The starting design is a 77-residue helical minibinder, and its target is a fasciclin domain-containing protein. The structures and binding effects described here all come from computation, and none has been measured in an experiment.

Target sequence: MFRKIAIGTVAALFVVGASHARTEAAQQKDIVDTAVAAGSFKTLAAALTAAGLVDTLKGKGPFTVFAPTDDAFAKLPAGTVESLLKPENKAKLVRLLTYHVVAGKVMAADVVKVTSAKAVSGDTIMVKVANGGVTVDNANVVKTDIAASNGVIHVIDTVIMPKGF

Starting binder sequence: SEEKKRELEEKLEEYEELALELADDPDEFRQYMAKYQFMVNLGKENDPEVLELLIEIMERMIRELEEIRREKEEENQ

Predicted structure:
């Protein structure tokens, strides 16, 4: 029973909740805020801001995000991140970041059942399951099923790139 | 430009129509609509290079749904 169901203007007065425009339901962190709170996705957060994708990824979803860590970005050649963050490269950055997003809530149990996934960019991410692990393109999935209010995050150790990038 | 925004809007409408036609169940519908709404939000962008990219993405998304429609039609014969 959704006594605290926020249809915009509903507010609540108690522990289990009430039918109010309660910020408690809106305070379960979305994908962006979840990544920021984790502390190891500072480069991704800066990239999302530079690409104008923050509000888009705070949308309804559900979305699945393959989130590269700061260490994953550090594997890129020196100057690559700095170049991508320049305003003149915004379209290139949007292409790269939308390649990390899949529409829908794709849990790790579902990821291991497929050999590919379609990014919202329309490009195909290749999935391999081997040696007790999962890769997406050339990236290892190192943590799975990080819950967010509008989807799920899977952590990857390498930035993945669409063909022709 | 206004021309690129209009073109993007036309692609968004084409995709939405295909998605409504093709979705067989609520999960499939939610997936298609999540993509659609993601692109609608991005399409509020004014940068013409970003808009060109979004048009290209929409064209790929439409081709994907057209392929799915063809495959479903072949299965149903």
């Amino acid at each position: 029973m959704f006594r605290k169901i926020a249809i915009g203007t509903v507010a609540a007065l108690f522990v289990v909740g009430a039918s109010h425009a309660r910020t408690e339901a809106a305070q379960q962190k979305d994908i962006v805020d979840t990544a920021v709170a984790a502390g190891s996705f500072k480069t991704l957060a800066a990239a999302l801001t530079a690409a104008g994708l923050v509000d888009t990824l705070k949308g309804k979803g559900p979305f699945t995000v393959f989130a590269p860590t700061d260490d994953a970005f550090a594997k890129l050649p020196a100057g690559t991140v700095e170049s991508l963050l320049k305003p003149e490269n915004k379209a290139k950055l949007v292409r790269l970041l939308t390649y990390h997003v899949v529409a829908g809530k794709v849990m790790a149990a579902d990821v291991v059942k497929v050999t590919s996934a379609k990014a919202v960019s329309g490009d195909t991410i290749m999935v391999k399951v081997a040696n007790g692990g999962v890769t997406v393109d050339n990236a290892n999935v190192v943590k799975t099923d990080i819950a967010a209010s509008n989807g799920v995050i899977h952590v990857i150790d390498t930035v993945i790139m669409p063909k022709g990038f | 430009s206004e021309e690129k925004k209009r073109e993007l809007e036309e692609k968004l409408e084409e995709y939405e129509e295909l998605a409504l036609e093709l979705a067989d169940d609520p999960d499939e519908f939610r997936q298609y609509m999540a993509k659609y709404q993601f692109m609608v939000n991005l399409g509020k962008e004014n940068d013409p290079e970003v808009l060109e990219l979004l048009i290209e993405i929409m064209e790929r998304m439409i081709r994907e749904l057209e392929e799915i429609r063809r495959e479903k039609e072949e299965e149903n014969q």

The binder meets the target with its second and third helices. On helix 2, F38 nestles among the target's L53, T56, L57, F63, T98, V101 and V120. Nearby, binder K35 rests against target A103, binder N41 hydrogen-bonds to target T56, and binder L42 leans on target L53. In the following loop, binder E45 forms a salt bridge with target K90.

On helix 3, V50 and L53 together cover the target's K90, A91, V94 and R95, while I57 meets target S121. Binder R60 hydrogen-bonds to the backbone of S121 and pairs with target D123, though it also lies near the positive charge of target R95.

Each mutant is made from the best design so far, the incumbent, and compared with it. Substituted positions always belong to the binder.

## Mutant 1: positions 42 and 57

Problem: What happens with L to I at position 42 and I to H at position 57?

Solution: Predicted affinity decreases sharply. The original residues touch target L53 and S121, respectively, but the mutant cannot be placed reliably on the target. Either the shifted branch at 42 or the polar ring at 57 could spoil the fit.

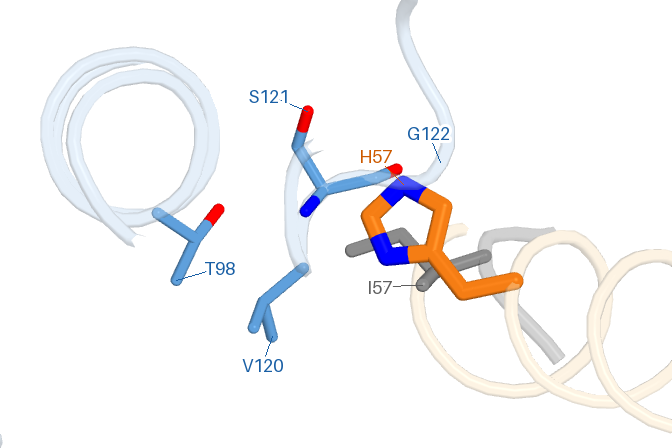
I to H at position 57, with the old side chain gray, the new one orange, and target T98, V120, S121 and G122 blue. In every panel, a dashed line is a polar contact in that particular model; only those that persist from model to model count as bonds in the text.

## Mutant 2: positions 38 and 57

Problem: How does the binder fare with F to R at position 38 and I to L at position 57?

Solution: It is expected to be a much weaker binder, and its position on the target becomes uncertain. Arginine probably suits the largely hydrophobic pocket around binder F38 poorly, since burying a charge is costly. Reshaping the contact with target S121 may also contribute.

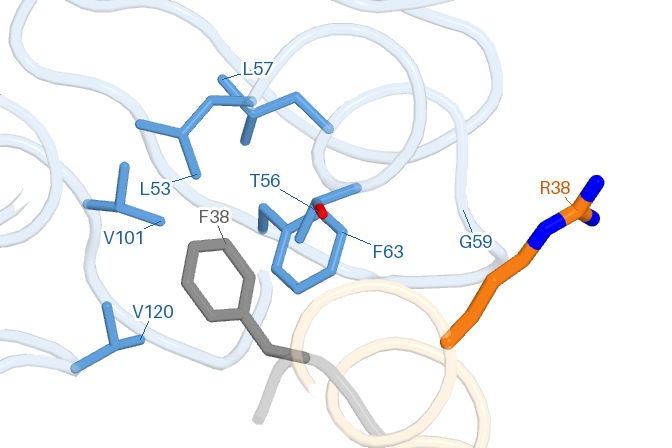
F to R at position 38, overlaid on the earlier pose beside target L53, L57, F63 and V120.

## Mutant 3: positions 47 and 53

Problem: What follows from D to V at position 47 and L to E at position 53?

Solution: The pair is predicted to weaken binding greatly, and no dependable complex emerges. The binder's loop residue D47 only grazes target K90, whereas its L53 lies against target A91, V94 and R95. Glutamate might seem a partner for R95, but it may sacrifice useful nonpolar packing.

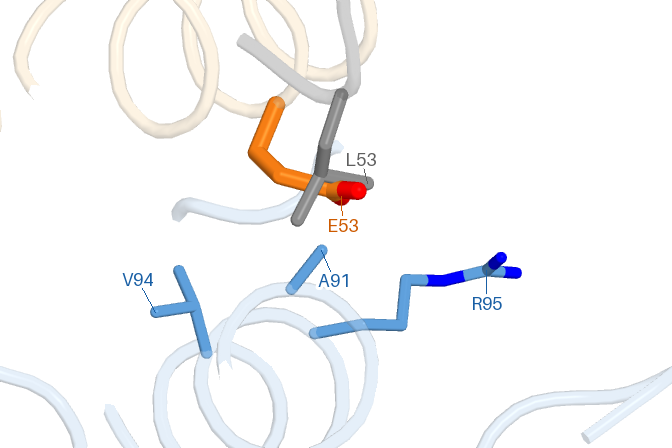
L to E at position 53, superimposed on the earlier pose with target A91, V94 and R95.

## Mutant 4: positions 22 and 37

Problem: What do L to I at position 22 and Q to D at position 37 do?

Solution: They are expected to reduce affinity substantially. Neither site, on helices 1 and 2 respectively, keeps a consistent target contact before or after. Binder R60 no longer lies near target R95, but that hardly explains a loss. Both new residues favor helices less than the old ones, which is one possible cause.

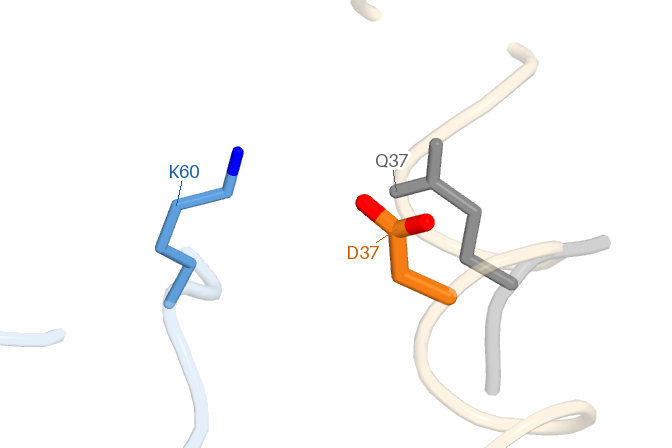
Q to D at position 37, shown with target K60.

## Mutant 5: positions 42 and 60

Problem: Where do L to H at position 42 and R to T at position 60 lead?

Solution: Predicted affinity falls steeply, with no clear binding arrangement. Threonine cannot reproduce arginine's salt bridge to target D123 and may be too short to reach the target's S121 backbone. Histidine, meanwhile, offers target L53 a more polar neighbor than leucine does.

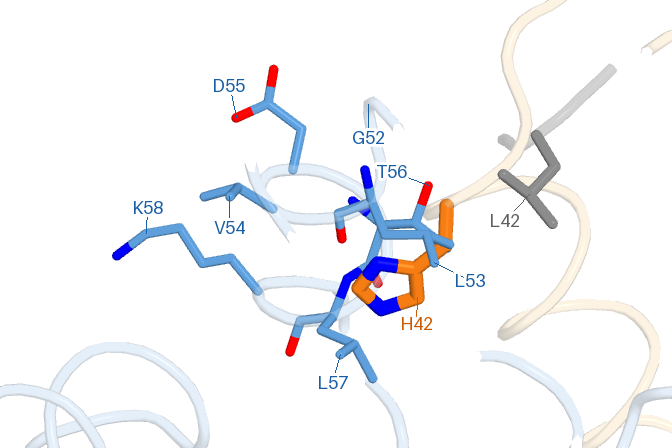
L to H at position 42, laid onto the earlier pose near target G52, L53 and T56.

## Mutant 6: positions 31 and 53

Problem: What is the effect of Q to Y at position 31 with L to V at position 53?

Solution: This mutant is expected to be a weaker binder. On helix 2, tyrosine settles against target A103, which glutamine only brushes. On helix 3, the shorter valine keeps target A91 and R95 but loses V94, a loss that may outweigh the added contact.

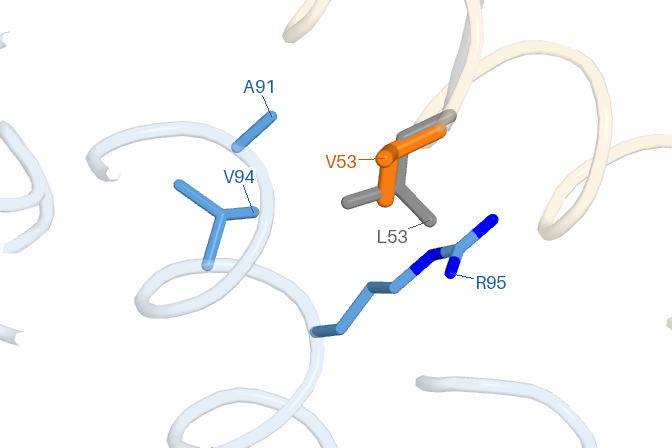
L to V at position 53, facing target A91, V94 and R95.

## Mutant 7: positions 42 and 53

Problem: What about L to Q at position 42 and L to P at position 53?

Solution: These substitutions are predicted to weaken binding severely, leaving the placement unresolved. They remove the leucines that meet target L53 and the target's A91, V94 and R95 patch. Proline also lacks the backbone hydrogen needed for helical hydrogen bonding, so it may distort helix 3.

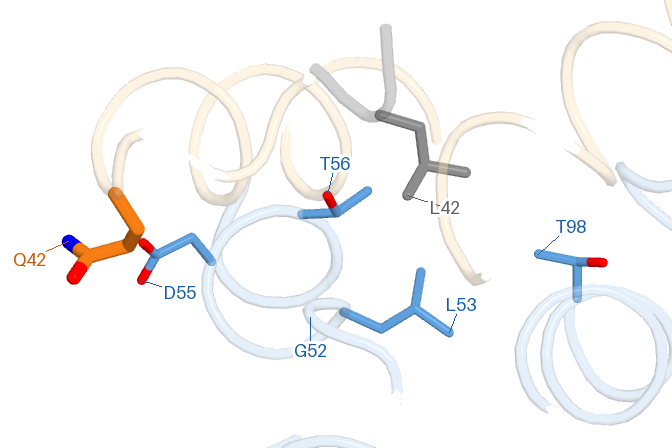
L to Q at position 42, overlaid on the earlier pose with target L53, T56 and T98.

## Mutant 8: positions 57 and 60

Problem: How do I to L at position 57 and R to I at position 60 affect binding?

Solution: Predicted affinity decreases greatly, and the new contacts cannot be assigned with confidence. Both original residues touch target S121, and arginine also pairs with target D123. An isoleucine side chain supplies neither charge nor hydrogen bonds, a plausible cost, although the leucine may share the blame.

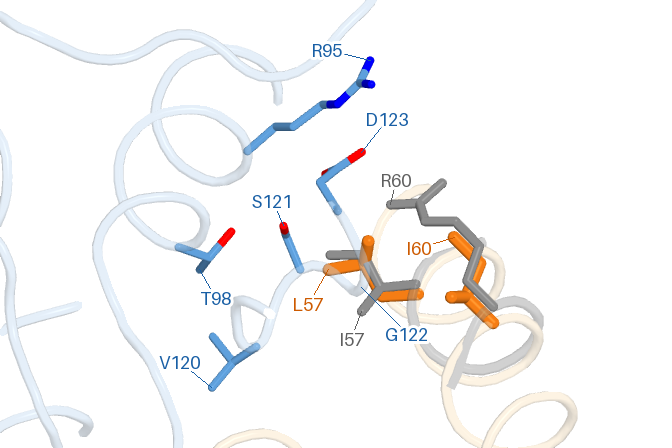
R to I at position 60 and I to L at position 57, near target R95, S121 and D123.

## Mutant 9: positions 41 and 50

Problem: What comes of N to S at position 41 and V to I at position 50?

Solution: The result is expected to be a far weaker binder. Serine keeps the hydrogen bond to target T56, and isoleucine still meets target K90 and A91. Binder F38 does lose target L53, suggesting a shift in the pocket, but the contacts explain little of so large a drop.

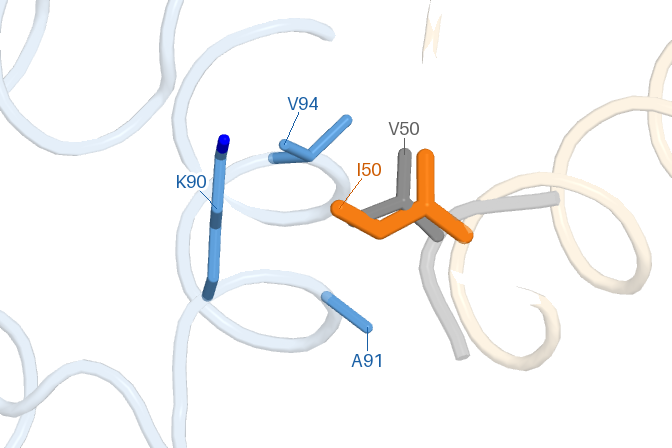
V to I at position 50, beside target K90, A91 and V94.

## Mutant 10: positions 38 and 42

Problem: How does the design respond to F to N at position 38 and L to V at position 42?

Solution: Predicted affinity drops sharply, and no convincing docking remains. Both original side chains touch target L53, with phenylalanine extending across the wider pocket. A small polar asparagine and a shortened neighbor probably leave this greasy surface poorly covered.

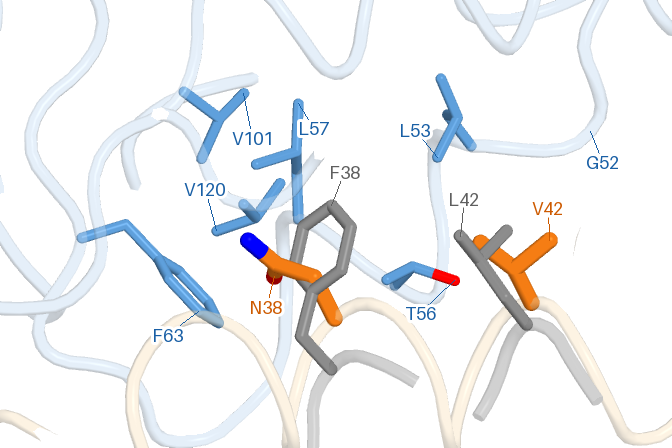
F to N at position 38 and L to V at position 42, set on the earlier pose among target L53, T56, L57 and F63.

## Mutant 11: positions 30 and 40

Problem: What results from R to D at position 30 and V to A at position 40?

Solution: The pair is predicted to strengthen binding, and both substitutions pass into a new incumbent. Neither helix 2 site holds a lasting target contact before or after, so contacts offer no explanation. Alanine may stabilize the helix, or the extra negative charge may suit a target face bearing several lysines.

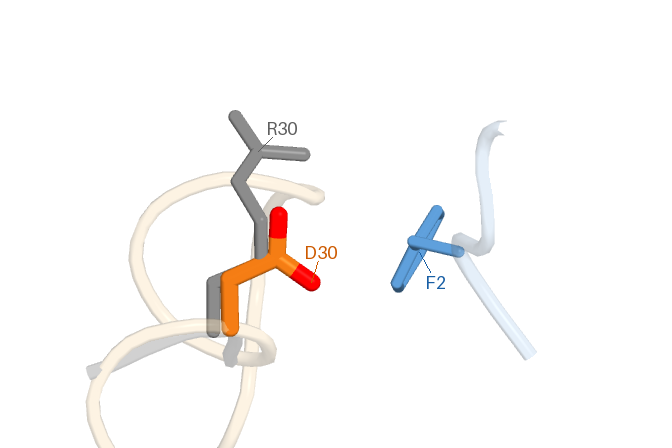
R to D at position 30, shown with target F2.

## Mutant 12: positions 38 and 49

Problem: What happens with F to V at position 38 and E to L at position 49?

Solution: They are expected to reduce affinity greatly, and the binder has no trustworthy placement. Its E49, on helix 3, only skims target E88 and A91, so suspicion falls on the pocket-filling F38. Valine is hydrophobic too, but is probably too small to stand in for the ring.

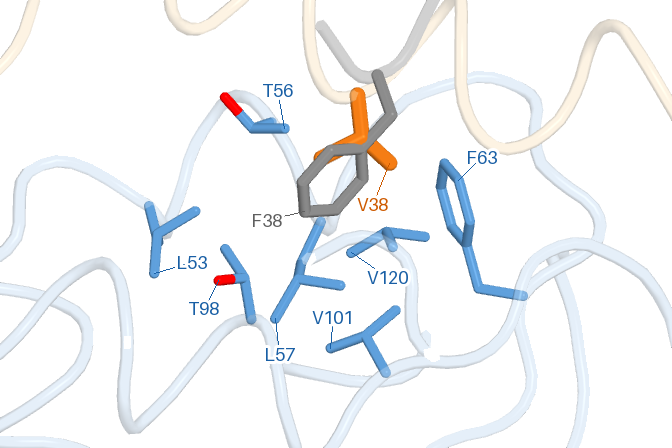
F to V at position 38, superimposed on the earlier pose among target L53, L57, F63 and V120.

## Mutant 13: positions 30 and 34

Problem: What do D to W at position 30 and A to N at position 34 bring?

Solution: Predicted affinity decreases markedly. Position 30 still makes no persistent contact. On helix 2, alanine lightly touches the target around G61 and A103, while asparagine hydrogen-bonds to the backbone of target P62. Binder F38, however, loses target L57, so the new bond may come at the expense of pocket packing.

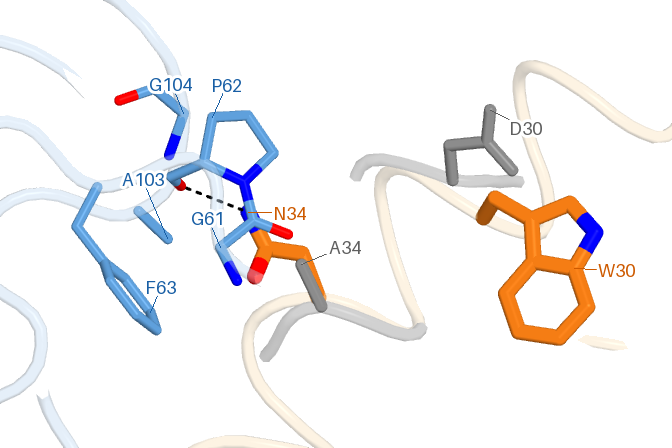
A to N at position 34 and D to W at position 30, with the old binder laid onto the new pose near target G61, P62 and F63.

## Mutant 14: positions 25 and 34

Problem: How do D to M at position 25 and A to L at position 34 fare?

Solution: They are predicted to weaken binding. Loop position 25 has no regular target partner either way. Leucine presses against target G61, P62 and A103, yet binder F38 again loses target L57. Seeing this with both larger residues suggests that bulk at 34 nudges the ring out of place.

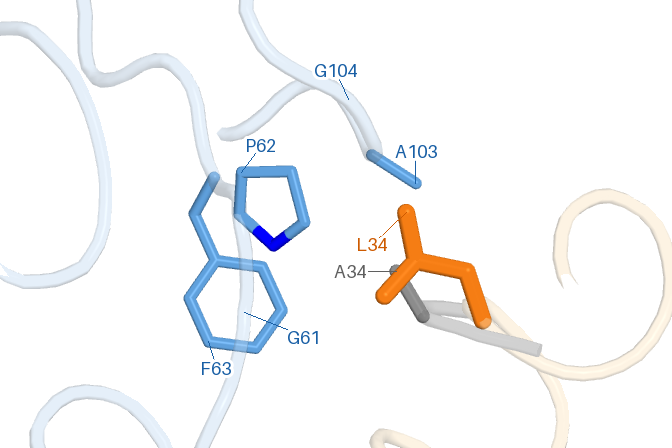
A to L at position 34, beside target G61, P62 and A103.

## Mutant 15: positions 31 and 35

Problem: What follows from Q to E at position 31 and K to V at position 35?

Solution: Predicted affinity increases, making this the incumbent. Position 31 moves from target A103 to G104, and valine only grazes A103, where lysine rests more fully. Elsewhere, binder A34 gains target G61 and binder M61 gains target V120, while binder F38 gives up target V101. A subtle reseating or the more negative charge could be responsible, and neither substitution can be credited alone.

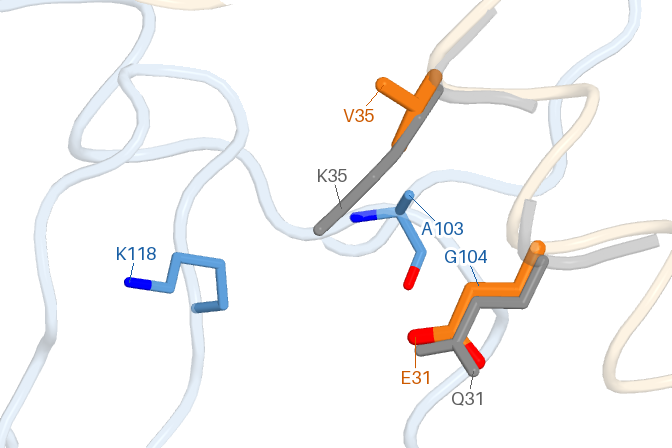
Q to E at position 31 and K to V at position 35, with target A103, G104 and K118.

## Mutant 16: positions 37 and 50

Problem: What is the effect of Q to D at position 37 and V to Y at position 50?

Solution: This mutant is expected to be a much weaker binder. Position 37 loses a faint contact with target K60, and tyrosine keeps target K90 and V94 but not A91. Binder L53 and M61 pick up target A91 and K118, respectively. The bulky ring may shift helix 3, although aspartate at 37, also present in mutant 4, is suspect too.

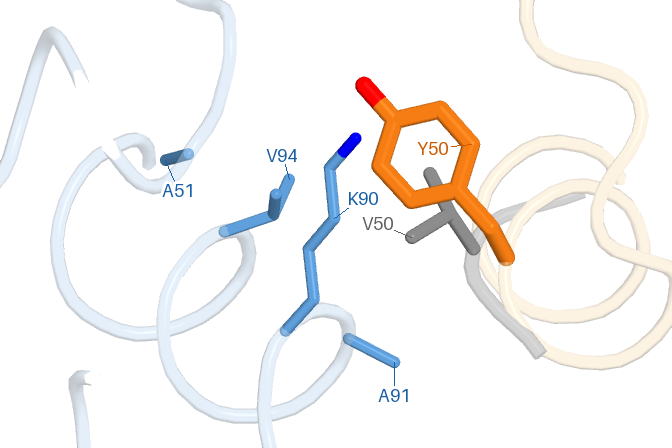
V to Y at position 50, near target A51, K90, A91 and V94.

## Mutant 17: positions 60 and 61

Problem: Where do R to K at position 60 and M to Q at position 61 lead?

Solution: They are expected to enhance affinity, and both are kept. Lysine loses arginine's hydrogen bond to target S121 but still touches target G122, pairs with D123 and lies near R95. Next along helix 3, glutamine trades methionine's packing against target V120 for hydrogen bonds to the backbone of A119 and V120. Satisfying those polar groups while preserving the salt bridge plausibly explains the gain.

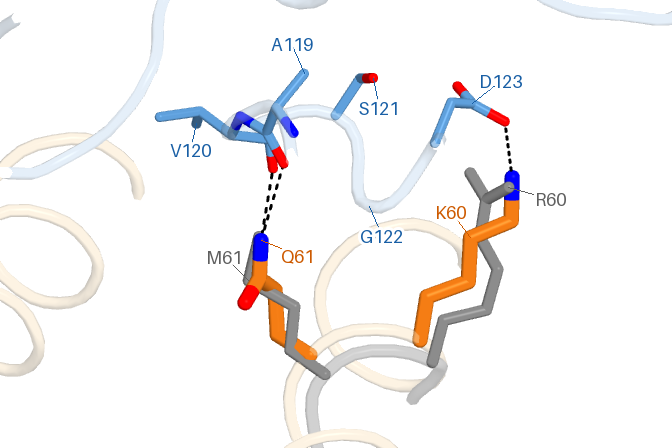
R to K at position 60 and M to Q at position 61, alongside target A119 through D123.

## The resulting design

Mutant 17 is the best design overall: SEEKKRELEEKLEEYEELALELADDPDEFDEYMAVYQFMANLGKENDPEVLELLIEIMEKQIRELEEIRREKEEENQ

It carries R to D at position 30, Q to E at position 31, K to V at position 35, V to A at position 40, R to K at position 60 and M to Q at position 61. Its predicted affinity is far higher than the starting design's, and its interface is modelled with confidence. In this complex, binder D30 rests on target P62, binder E31 meets target A103, and binder E64 forms a salt bridge with target K118.

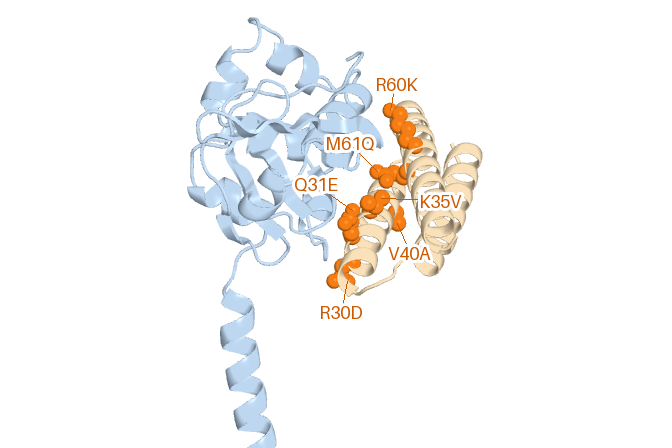
The whole final complex, with the target pale blue, the binder pale orange, and side chains that differ from the start as orange spheres.

## What this target wants

Because the substitutions come in pairs, preferences at single positions are inferences. The predictions favor a large aromatic residue at binder position 38, filling the pocket around target L53, L57, F63 and V120. Around it, they favor a small alanine at 34, asparagine at 41 to hydrogen-bond with target T56, and leucine at 42. Valine at 50 and leucine at 53 suit the target helix spanning K90 to R95.

Toward the edges, the favored design is polar: glutamates at 45 and 64 face target lysines, a positive side chain at 60 meets target D123, and glutamine at 61 reaches the target backbone. It also has acidic residues at 30 and 31.

The predictions argue against shrinking or charging position 38, adding bulk at 34 or 50, placing aspartate at 37, or removing the charge at 60. Even conservative replacements of binder L42, L53 and I57 appear only in mutants expected to bind more weakly, so side-chain shape seems to matter along with hydrophobicity.